# A nanobody on the helical face of a DjlA N-terminal domain protein

The surface covered by this nanobody was mostly helical, with charged and polar side chains set among aromatic and small nonpolar ones. It belonged to a co-chaperone DjlA N-terminal domain-containing protein from a Verrucomicrobiota bacterium. All structures and binding effects described here were computed, and none was measured.

Target sequence: MPSLIKKLFGKSDASAQKDGLTQPQREAIVDLLSYCMYADNFVFLAENRFITDTVAKFDWDPKIPFDQFSVRSIANARNATESQVYRDQFLASIRDRLDTAAVKGQALELCHELFLADGARSEEEDAMLQNLRKLLE

Starting nanobody: EVQLVESGGGVVQPGGSLRLSCAASGFTFSRYSMYWYRQAAGIERELIASIYKDGGTSYVDSVKGRFTISRDNSENTMYLQMNSLRAEDTGLYYCATSLIEGSNFEIVWGQGTLVTVSS

This is the structural model for those sequences.
Amino acid sequence: MPSLIKKLFGKSDASAQKDGLTQPQREAIVDLLSYCMYADNFVFLAENRFITDTVAKFDWDPKIPFDQFSVRSIANARNATESQVYRDQFLASIRDRLDTAAVKGQALELCHELFLADGARSEEEDAMLQNLRKLLE
Amino acid sequence: EVQLVESGGGVVQPGGSLRLSCAASGFTFSRYSMYWYRQAAGIERELIASIYKDGGTSYVDSVKGRFTISRDNSENTMYLQMNSLRAEDTGLYYCATSLIEGSNFEIVWGQGTLVTVSS
Repeated sequence: MPSLIKKLFGKSDASAQKDGLTQPQREAIVDLLSYCMYADNFVFLAENRFITDTVAKFDWDPKIPFDQFSVRSIANARNATESQVYRDQFLASIRDRLDTAAVKGQALELCHELFLADGARSEEEDAMLQNLRKLLE
Repeated sequence: EVQLVESGGGVVQPGGSLRLSCAASGFTFSRYSMYWYRQAAGIERELIASIYKDGGTSYVDSVKGRFTISRDNSENTMYLQMNSLRAEDTGLYYCATSLIEGSNFEIVWGQGTLVTVSS
């Protein structure tokens, strides 16, 4: 009976080993990271690499081309930084898709890590993290 | 077609109450957060209350404790109970939602219902 637990985990845990997320949750994480990236109105190489590396760990649905999704996610994030109405509703849509406490915590940790990827955090980034914690609570 | 139709606006004295309704159609109501916005003359629309699909709520400070947002998913209807109304609550009240499919994000508005608080 050795490895029966491993074989059961290997067969039954394919989705858990694939990232433990749903596709709407993956999309919401990308949308949130895109929103966070525009906090200072510039896209830095380190932040883009962080997002790309993060998505590489996801079991992203191949029927949804990430390159096309990412272009739209960035456009939505940019609109959200320029319009309070768009910001409020875009962030609420993200909250709705991050629908467990575990994924909300994971998303906040990723936002924190994104801000650290380009060096010291700014006051704007600290304020944004504080607001995101309130949104997701 | 997606539609949001507000009702329940009217004229009321300060300290009075009104209940607004937002009837929704053309989408799966229970899957989406819903919002109330207010527009006073000369001011951009402001978000005043949100109700998320999980039932969580959020309010702007100026209405906390006086306004209550709620939803009835079986009736596809959102409500705003407005108590202790003040002159500064006068304005056009809109319900709204945002629909998302993949990265296609669209904000949908109702036509608005007018609330006038005056003596």

Residues are numbered sequentially along each chain, not by an antibody scheme. In the starting model, the binder's first two recognition loops, CDR1 and CDR2, lay over target Gln89, Ala92, Arg95 and Asp96. CDR3 stretched from target Phe69 and Arg72 to Tyr86, Gln89 and Phe90, and the framework reached target Val85, Asp88 and Gln89. Each round made one or two swaps in the template, meaning the best design so far, and was judged against it.

## CDR2 and the target's Arg95

Round 1 made the swap Tyr52Lys in CDR2, and predicted binding was far weaker. The binder's tyrosine had rested against target Ala92 and Arg95, whereas the lysine variant could not be placed reliably on the target. A plausible reason is that a ring able to lie along an arginine had given way to a positive charge that would repel it. The starting design remained the template.

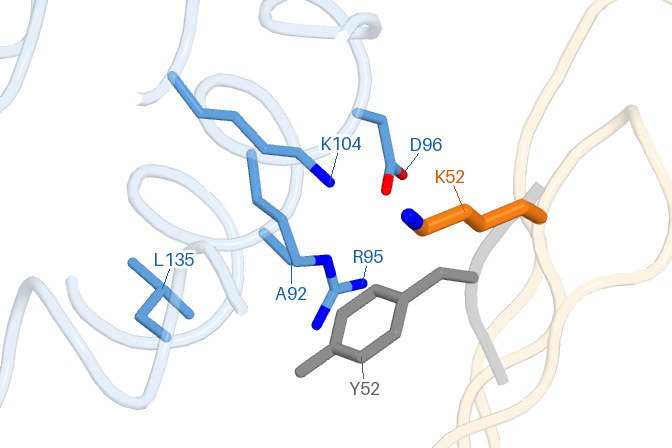
Tyr52Lys near target Ala92, Arg95 and Asp96, with the old side chain in gray, the new one in orange and target residues in blue. Each close-up shows one of several predicted models, with close polar atoms joined by dashes; the description keeps to bonds found in a majority of the models.

In round 2, Asp54Tyr in the same loop was predicted to weaken binding greatly and was dropped. The aspartate had formed a salt bridge with target Arg95. No dependable model of the new complex emerged, so the cause can only be inferred: a small acid probably suited this basic neighborhood better than a bulky neutral ring.

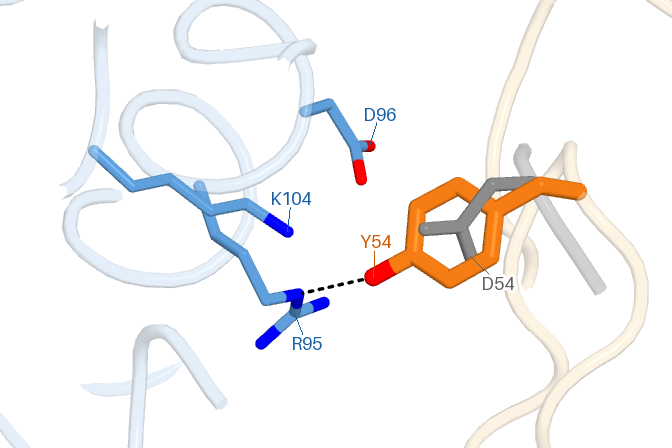
Asp54Tyr with target Arg95, Asp96 and Lys104.

## CDR1 over the target's Gln89

Round 3 combined Tyr35Arg in CDR1 with Gly102Asn in CDR3, and the pair was expected to enhance affinity. The tyrosine had leaned on target Gln89 and Ala92, while the arginine stayed against Gln89 and hydrogen-bonded to it. Binder Gly102 had only grazed target Glu27 and Phe69, and the asparagine found no lasting partner.

Elsewhere, binder Lys53 and Asp54 gained salt bridges to target Asp99 and Lys104, respectively, and binder Tyr52 reached target Leu135. Binder Tyr37 and Ser98 lost hydrogen bonds to target Gln89, and binder Ile107 left target Val85. Neither swap could be credited alone, and both entered the template.

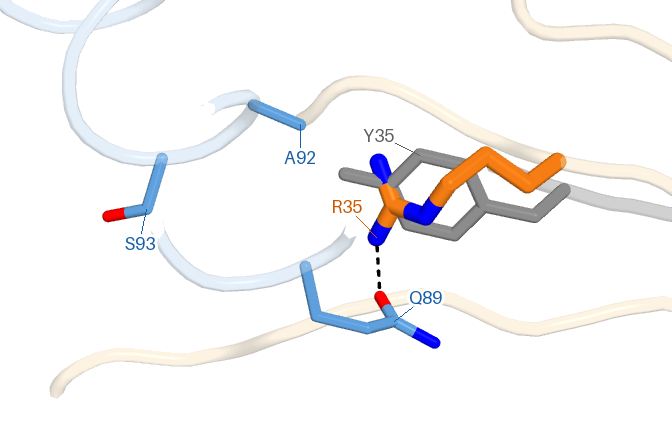
Tyr35Arg beside target Gln89, Ala92 and Ser93.

Arg35His, in round 4, was predicted to strengthen binding further and was carried forward. Histidine still touched target Gln89, though without the arginine's hydrogen bond. Binder Tyr37 and the Ser98 backbone recovered their bonds to that glutamine, while Tyr52 lost target Leu135. The compact ring may have left its neighbors more room than arginine did. The original tyrosine had also allowed those bonds, however, so they cannot explain every preference at this position.

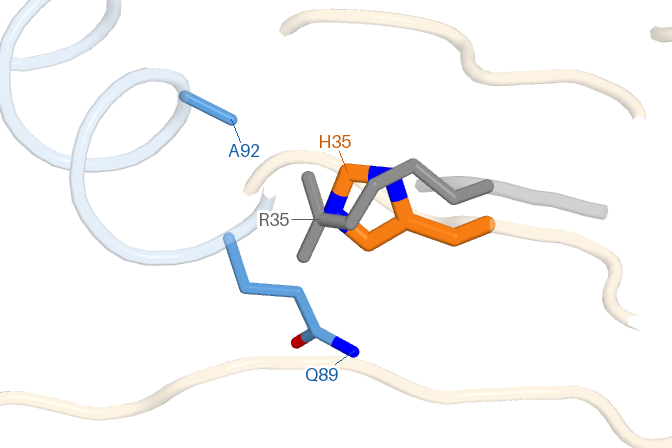
Arg35His next to target Gln89 and Ala92.

## The aromatic patch and the flanking arginines

Round 5 tried Phe105Tyr in CDR3, which was inferior by the score and was not kept. The phenylalanine had nestled among target Tyr86, Gln89 and Phe90. Tyrosine lay against target Asn76, Tyr86, Phe90 and Ser93 and hydrogen-bonded to Asp31 and Arg97. Meanwhile, binder Lys53 lost its salt bridge to target Asp99, and binder Ser98 its bond to the Gln89 backbone. The new bonds may not have repaid these losses and the cost of stripping water from a hydroxyl.

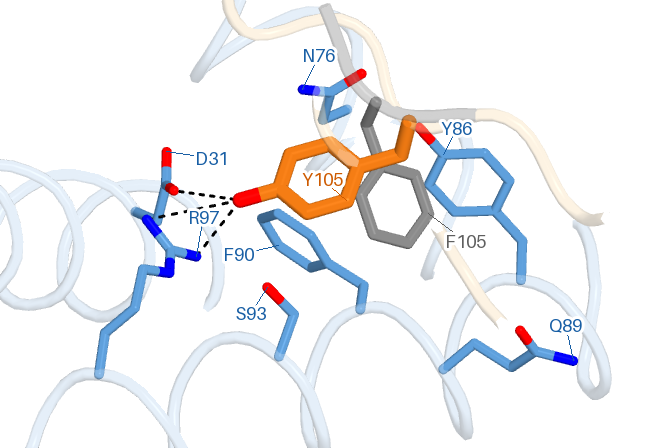
Phe105Tyr among target Asp31, Tyr86, Phe90 and Arg97.

Round 6 paired Tyr52Gln in CDR2 with Asn104Glu in CDR3, and predicted binding was essentially unchanged, so the template stood. Glutamine kept contact with target Arg95 but not Ala92. Glutamate settled against target Arg72, which the asparagine had only brushed. Binder Ser98 and Ser103 gained hydrogen bonds to target Gln89 and Glu27, respectively, while binder Asp54 lost its salt bridges. Gains and losses may have cancelled. In this combination at least, neither the ring at position 52 nor those bridges appeared indispensable.

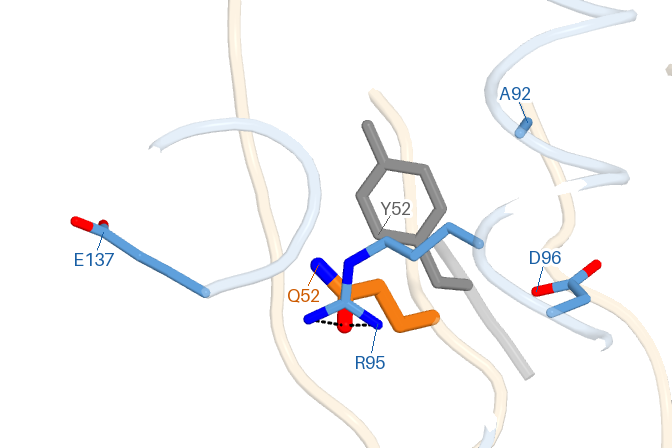
Tyr52Gln with target Ala92, Arg95 and Asp96.

In round 7, Asp54Asn in CDR2 and Ile107Phe in CDR3 were together expected to reduce affinity sharply, and both were discarded. The aspartate had paired with target Arg95 and Lys104, and the isoleucine had fitted against target Tyr86 and Gln89. The variant's position on the target was too uncertain to read contacts from. Loss of the negative charge would agree with round 2, but crowding by the larger ring was also possible.

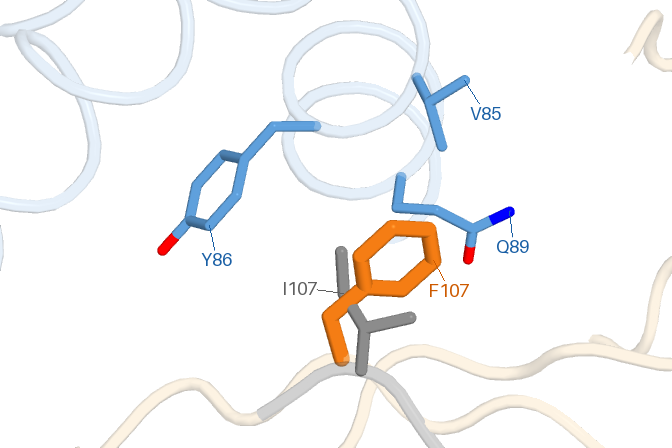
Ile107Phe beside target Val85, Tyr86 and Gln89.

## The rim around the target's Arg95 and Asp96

Gly56Gln, the CDR2 swap of round 8, left predicted binding about level and was not adopted. Glycine had scarcely reached target Arg95, whereas glutamine hydrogen-bonded to it and to the backbone of target Glu137. Binder Ser98 also gained a bond to target Gln89. Hydrogen bonds at a rim often just replace bonds to water, which may be why these brought no clear benefit.

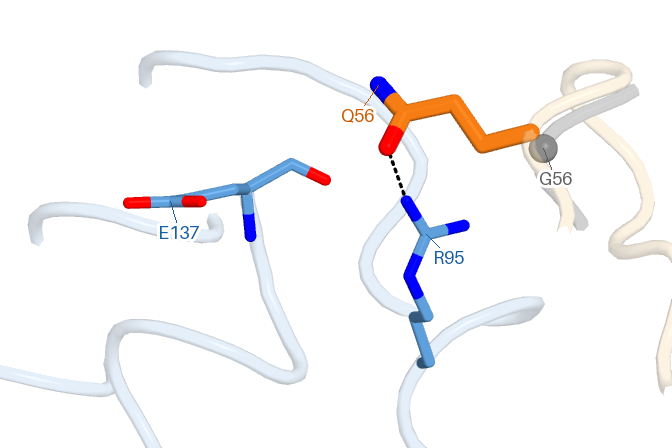
Gly56Gln with target Arg95 and Glu137.

Round 9 introduced Arg31His in CDR1, with no appreciable effect on expected affinity. Both residues made only glancing contact with target Asp96, which suggested that the position contributed little. The template kept its arginine.

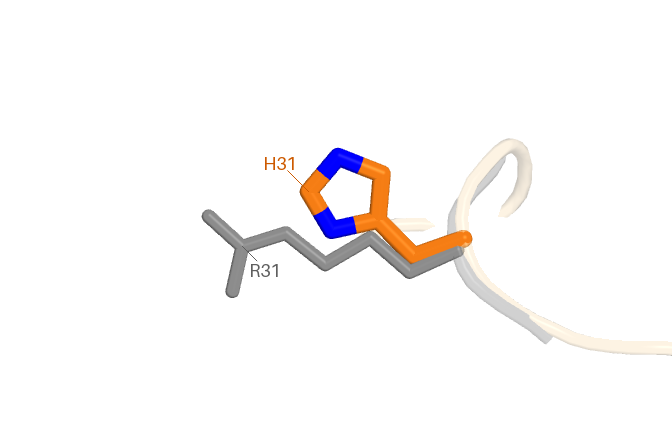
Arg31His, with no target residue near enough to be drawn.

## Along the helix from Gln89 to Arg97

In round 10, Ala96Asp at the base of the binder's CDR3 was predicted to diminish binding severely and was rejected. Alanine had hardly touched target Gln89. Aspartate hydrogen-bonded to it, but the backbone of binder Ser98 lost its own bond to that residue. A charge in such a sheltered spot probably cost more than the new bond returned.

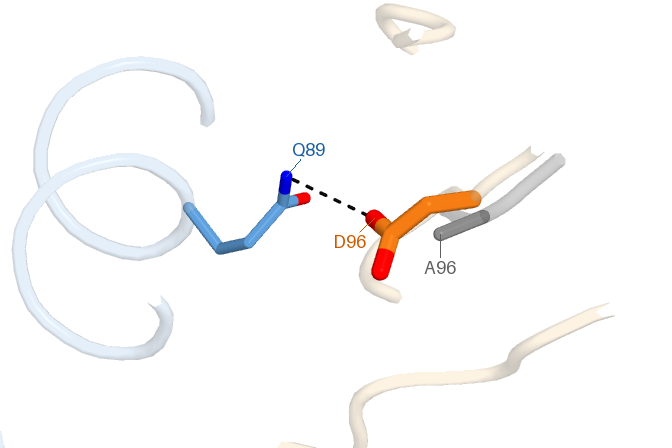
Binder Ala96Asp next to target Gln89.

Round 11 joined Lys53Ile in CDR2 to Ile100Leu in CDR3, and predicted binding was weaker. Ile53 preserved the backbone hydrogen bond and packing with target Asp96 but could not replace the salt bridge to Asp99. Leu100 lay against target Arg97, as isoleucine had. The missing charge pair seemed the likelier cause, although the swaps were not tested separately. Neither was retained.

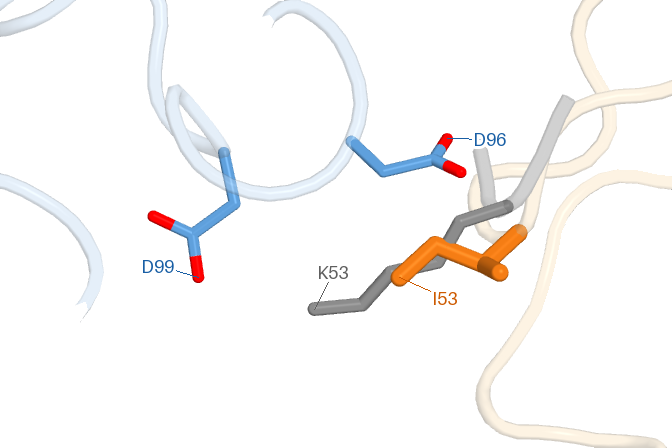
Lys53Ile with target Asp96 and Asp99.

Ser98Arg in CDR3, tried in round 12, was far inferior by the score and was set aside. The serine had sat close against target Gln89, with hydrogen bonds involving the backbone of each residue. The arginine variant gave no trustworthy arrangement of the complex, perhaps because so long a side chain could not fit the space.

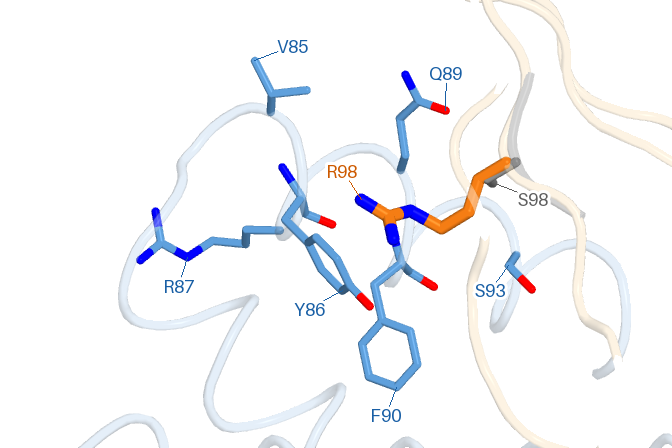
Ser98Arg laid onto the earlier design's pose, among target Tyr86, Gln89, Phe90 and Ser93.

## The outer reach of CDR3

Round 13 made Tyr32Trp in CDR1 and Ser103Thr in CDR3, a pair predicted to weaken binding and therefore left out. Tryptophan pressed on target Asp96, which tyrosine had only skimmed. Serine had touched target Phe69 and Arg72, while threonine touched Ile64 and Phe69 and hydrogen-bonded to Arg72. Among other shifts, binder Tyr52 lost target Ala92, and the hydrogen bonding of binder Lys53 to Asp96 rearranged. The contacts did not readily explain the decline.

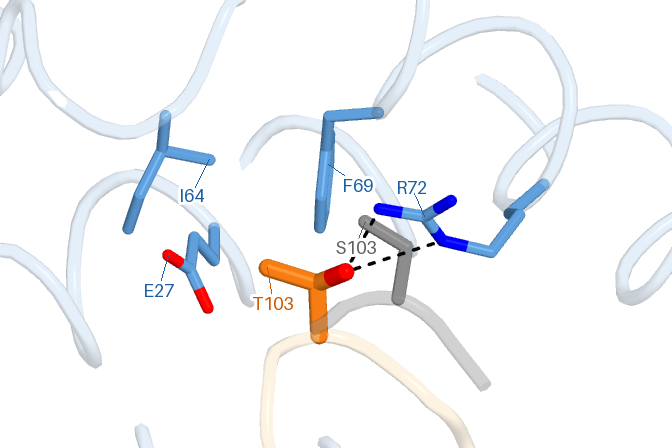
Ser103Thr amid target Glu27, Ile64, Phe69 and Arg72.

In round 14, Ile100Tyr in CDR3 was predicted to boost binding, and the variant became the template. Tyrosine retained the packing against target Arg97 and added hydrogen bonds to Arg97 and Glu27. Binder Ser98 gained a bond to target Gln89 and contact with Ser93, although binder His35 drew away from Gln89 and Tyr52 from Ala92. A ring tipped with a hydroxyl apparently suited this site, offering a flat face to the arginine and a polar end to the charged groups.

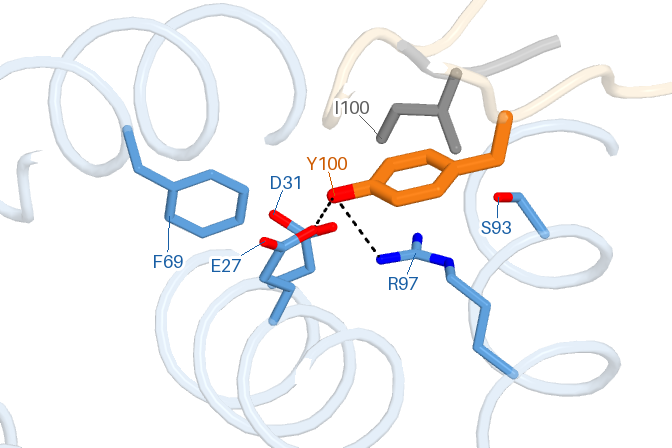
Ile100Tyr with target Glu27, Asp31 and Arg97.

Round 15 tested Phe105Leu in CDR3, which was expected to reduce affinity, so the phenylalanine stayed. Leucine still met target Tyr86, Gln89 and Phe90 but fell short of Asn76 and Ser93, which the ring reached in this template. Binder Tyr100 also lost its bond to target Glu27, and contacts regained by CDR2 evidently did not compensate. Taken with round 5, this suggested a site best filled by a full aromatic ring without a polar tip.

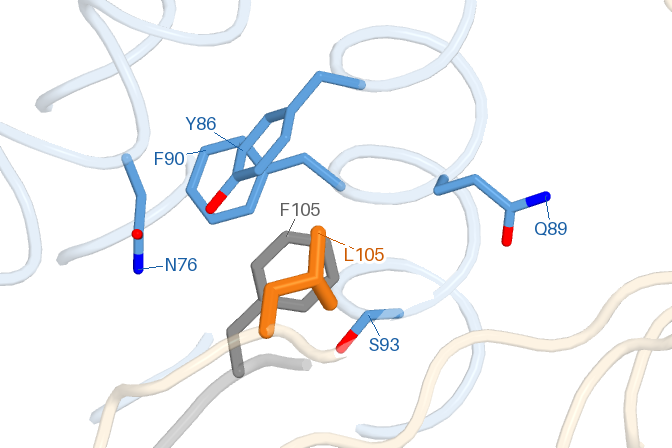
Phe105Leu among target Asn76, Tyr86, Gln89, Phe90 and Ser93.

## The interface as a whole

The best design was the template from round 14, carrying Tyr35His, Ile100Tyr and Gly102Asn. Its predicted binding was far stronger than that of the starting nanobody, and its interface was modelled with confidence.

Final nanobody: EVQLVESGGGVVQPGGSLRLSCAASGFTFSRYSMHWYRQAAGIERELIASIYKDGGTSYVDSVKGRFTISRDNSENTMYLQMNSLRAEDTGLYYCATSLYENSNFEIVWGQGTLVTVSS

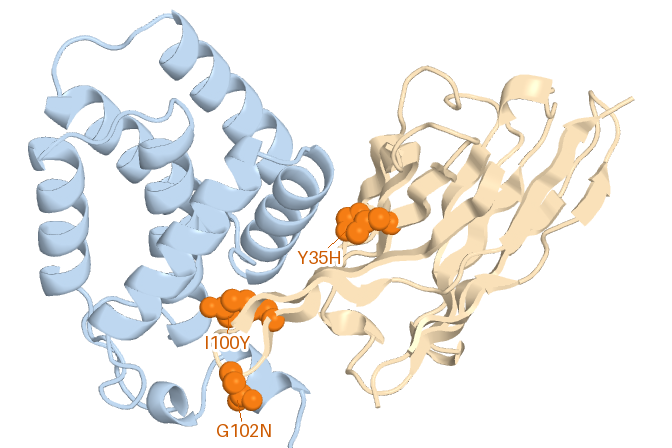
The final complex, with the target in pale blue, the binder in pale orange and the side chains that differ from the start as orange spheres.

The predictions favored a binder that surrounded target Gln89 with neutral hydrogen-bonding partners, Tyr37 and a small Ser98, while keeping alanine at binder position 96 and histidine at 35. They favored phenylalanine at 105 against target Tyr86 and Phe90, and tyrosine at 100 between target Glu27 and Arg97. Binder Leu47, Ile107 and Trp109 supplied further packing. On the charged side, the preferred design matched binder Lys53 to target Asp99 and binder Asp54 to target Arg95, with binder Ser33 hydrogen-bonded to target Asp96.

The models argued most strongly against lysine at binder position 52, tyrosine at 54, and charged side chains at 96 or 98, as well as asparagine at 54 combined with phenylalanine at 107. The swaps at rim positions 31 and 56 made little difference, and extra hydrogen bonds alone were no sure guide to stronger predicted binding.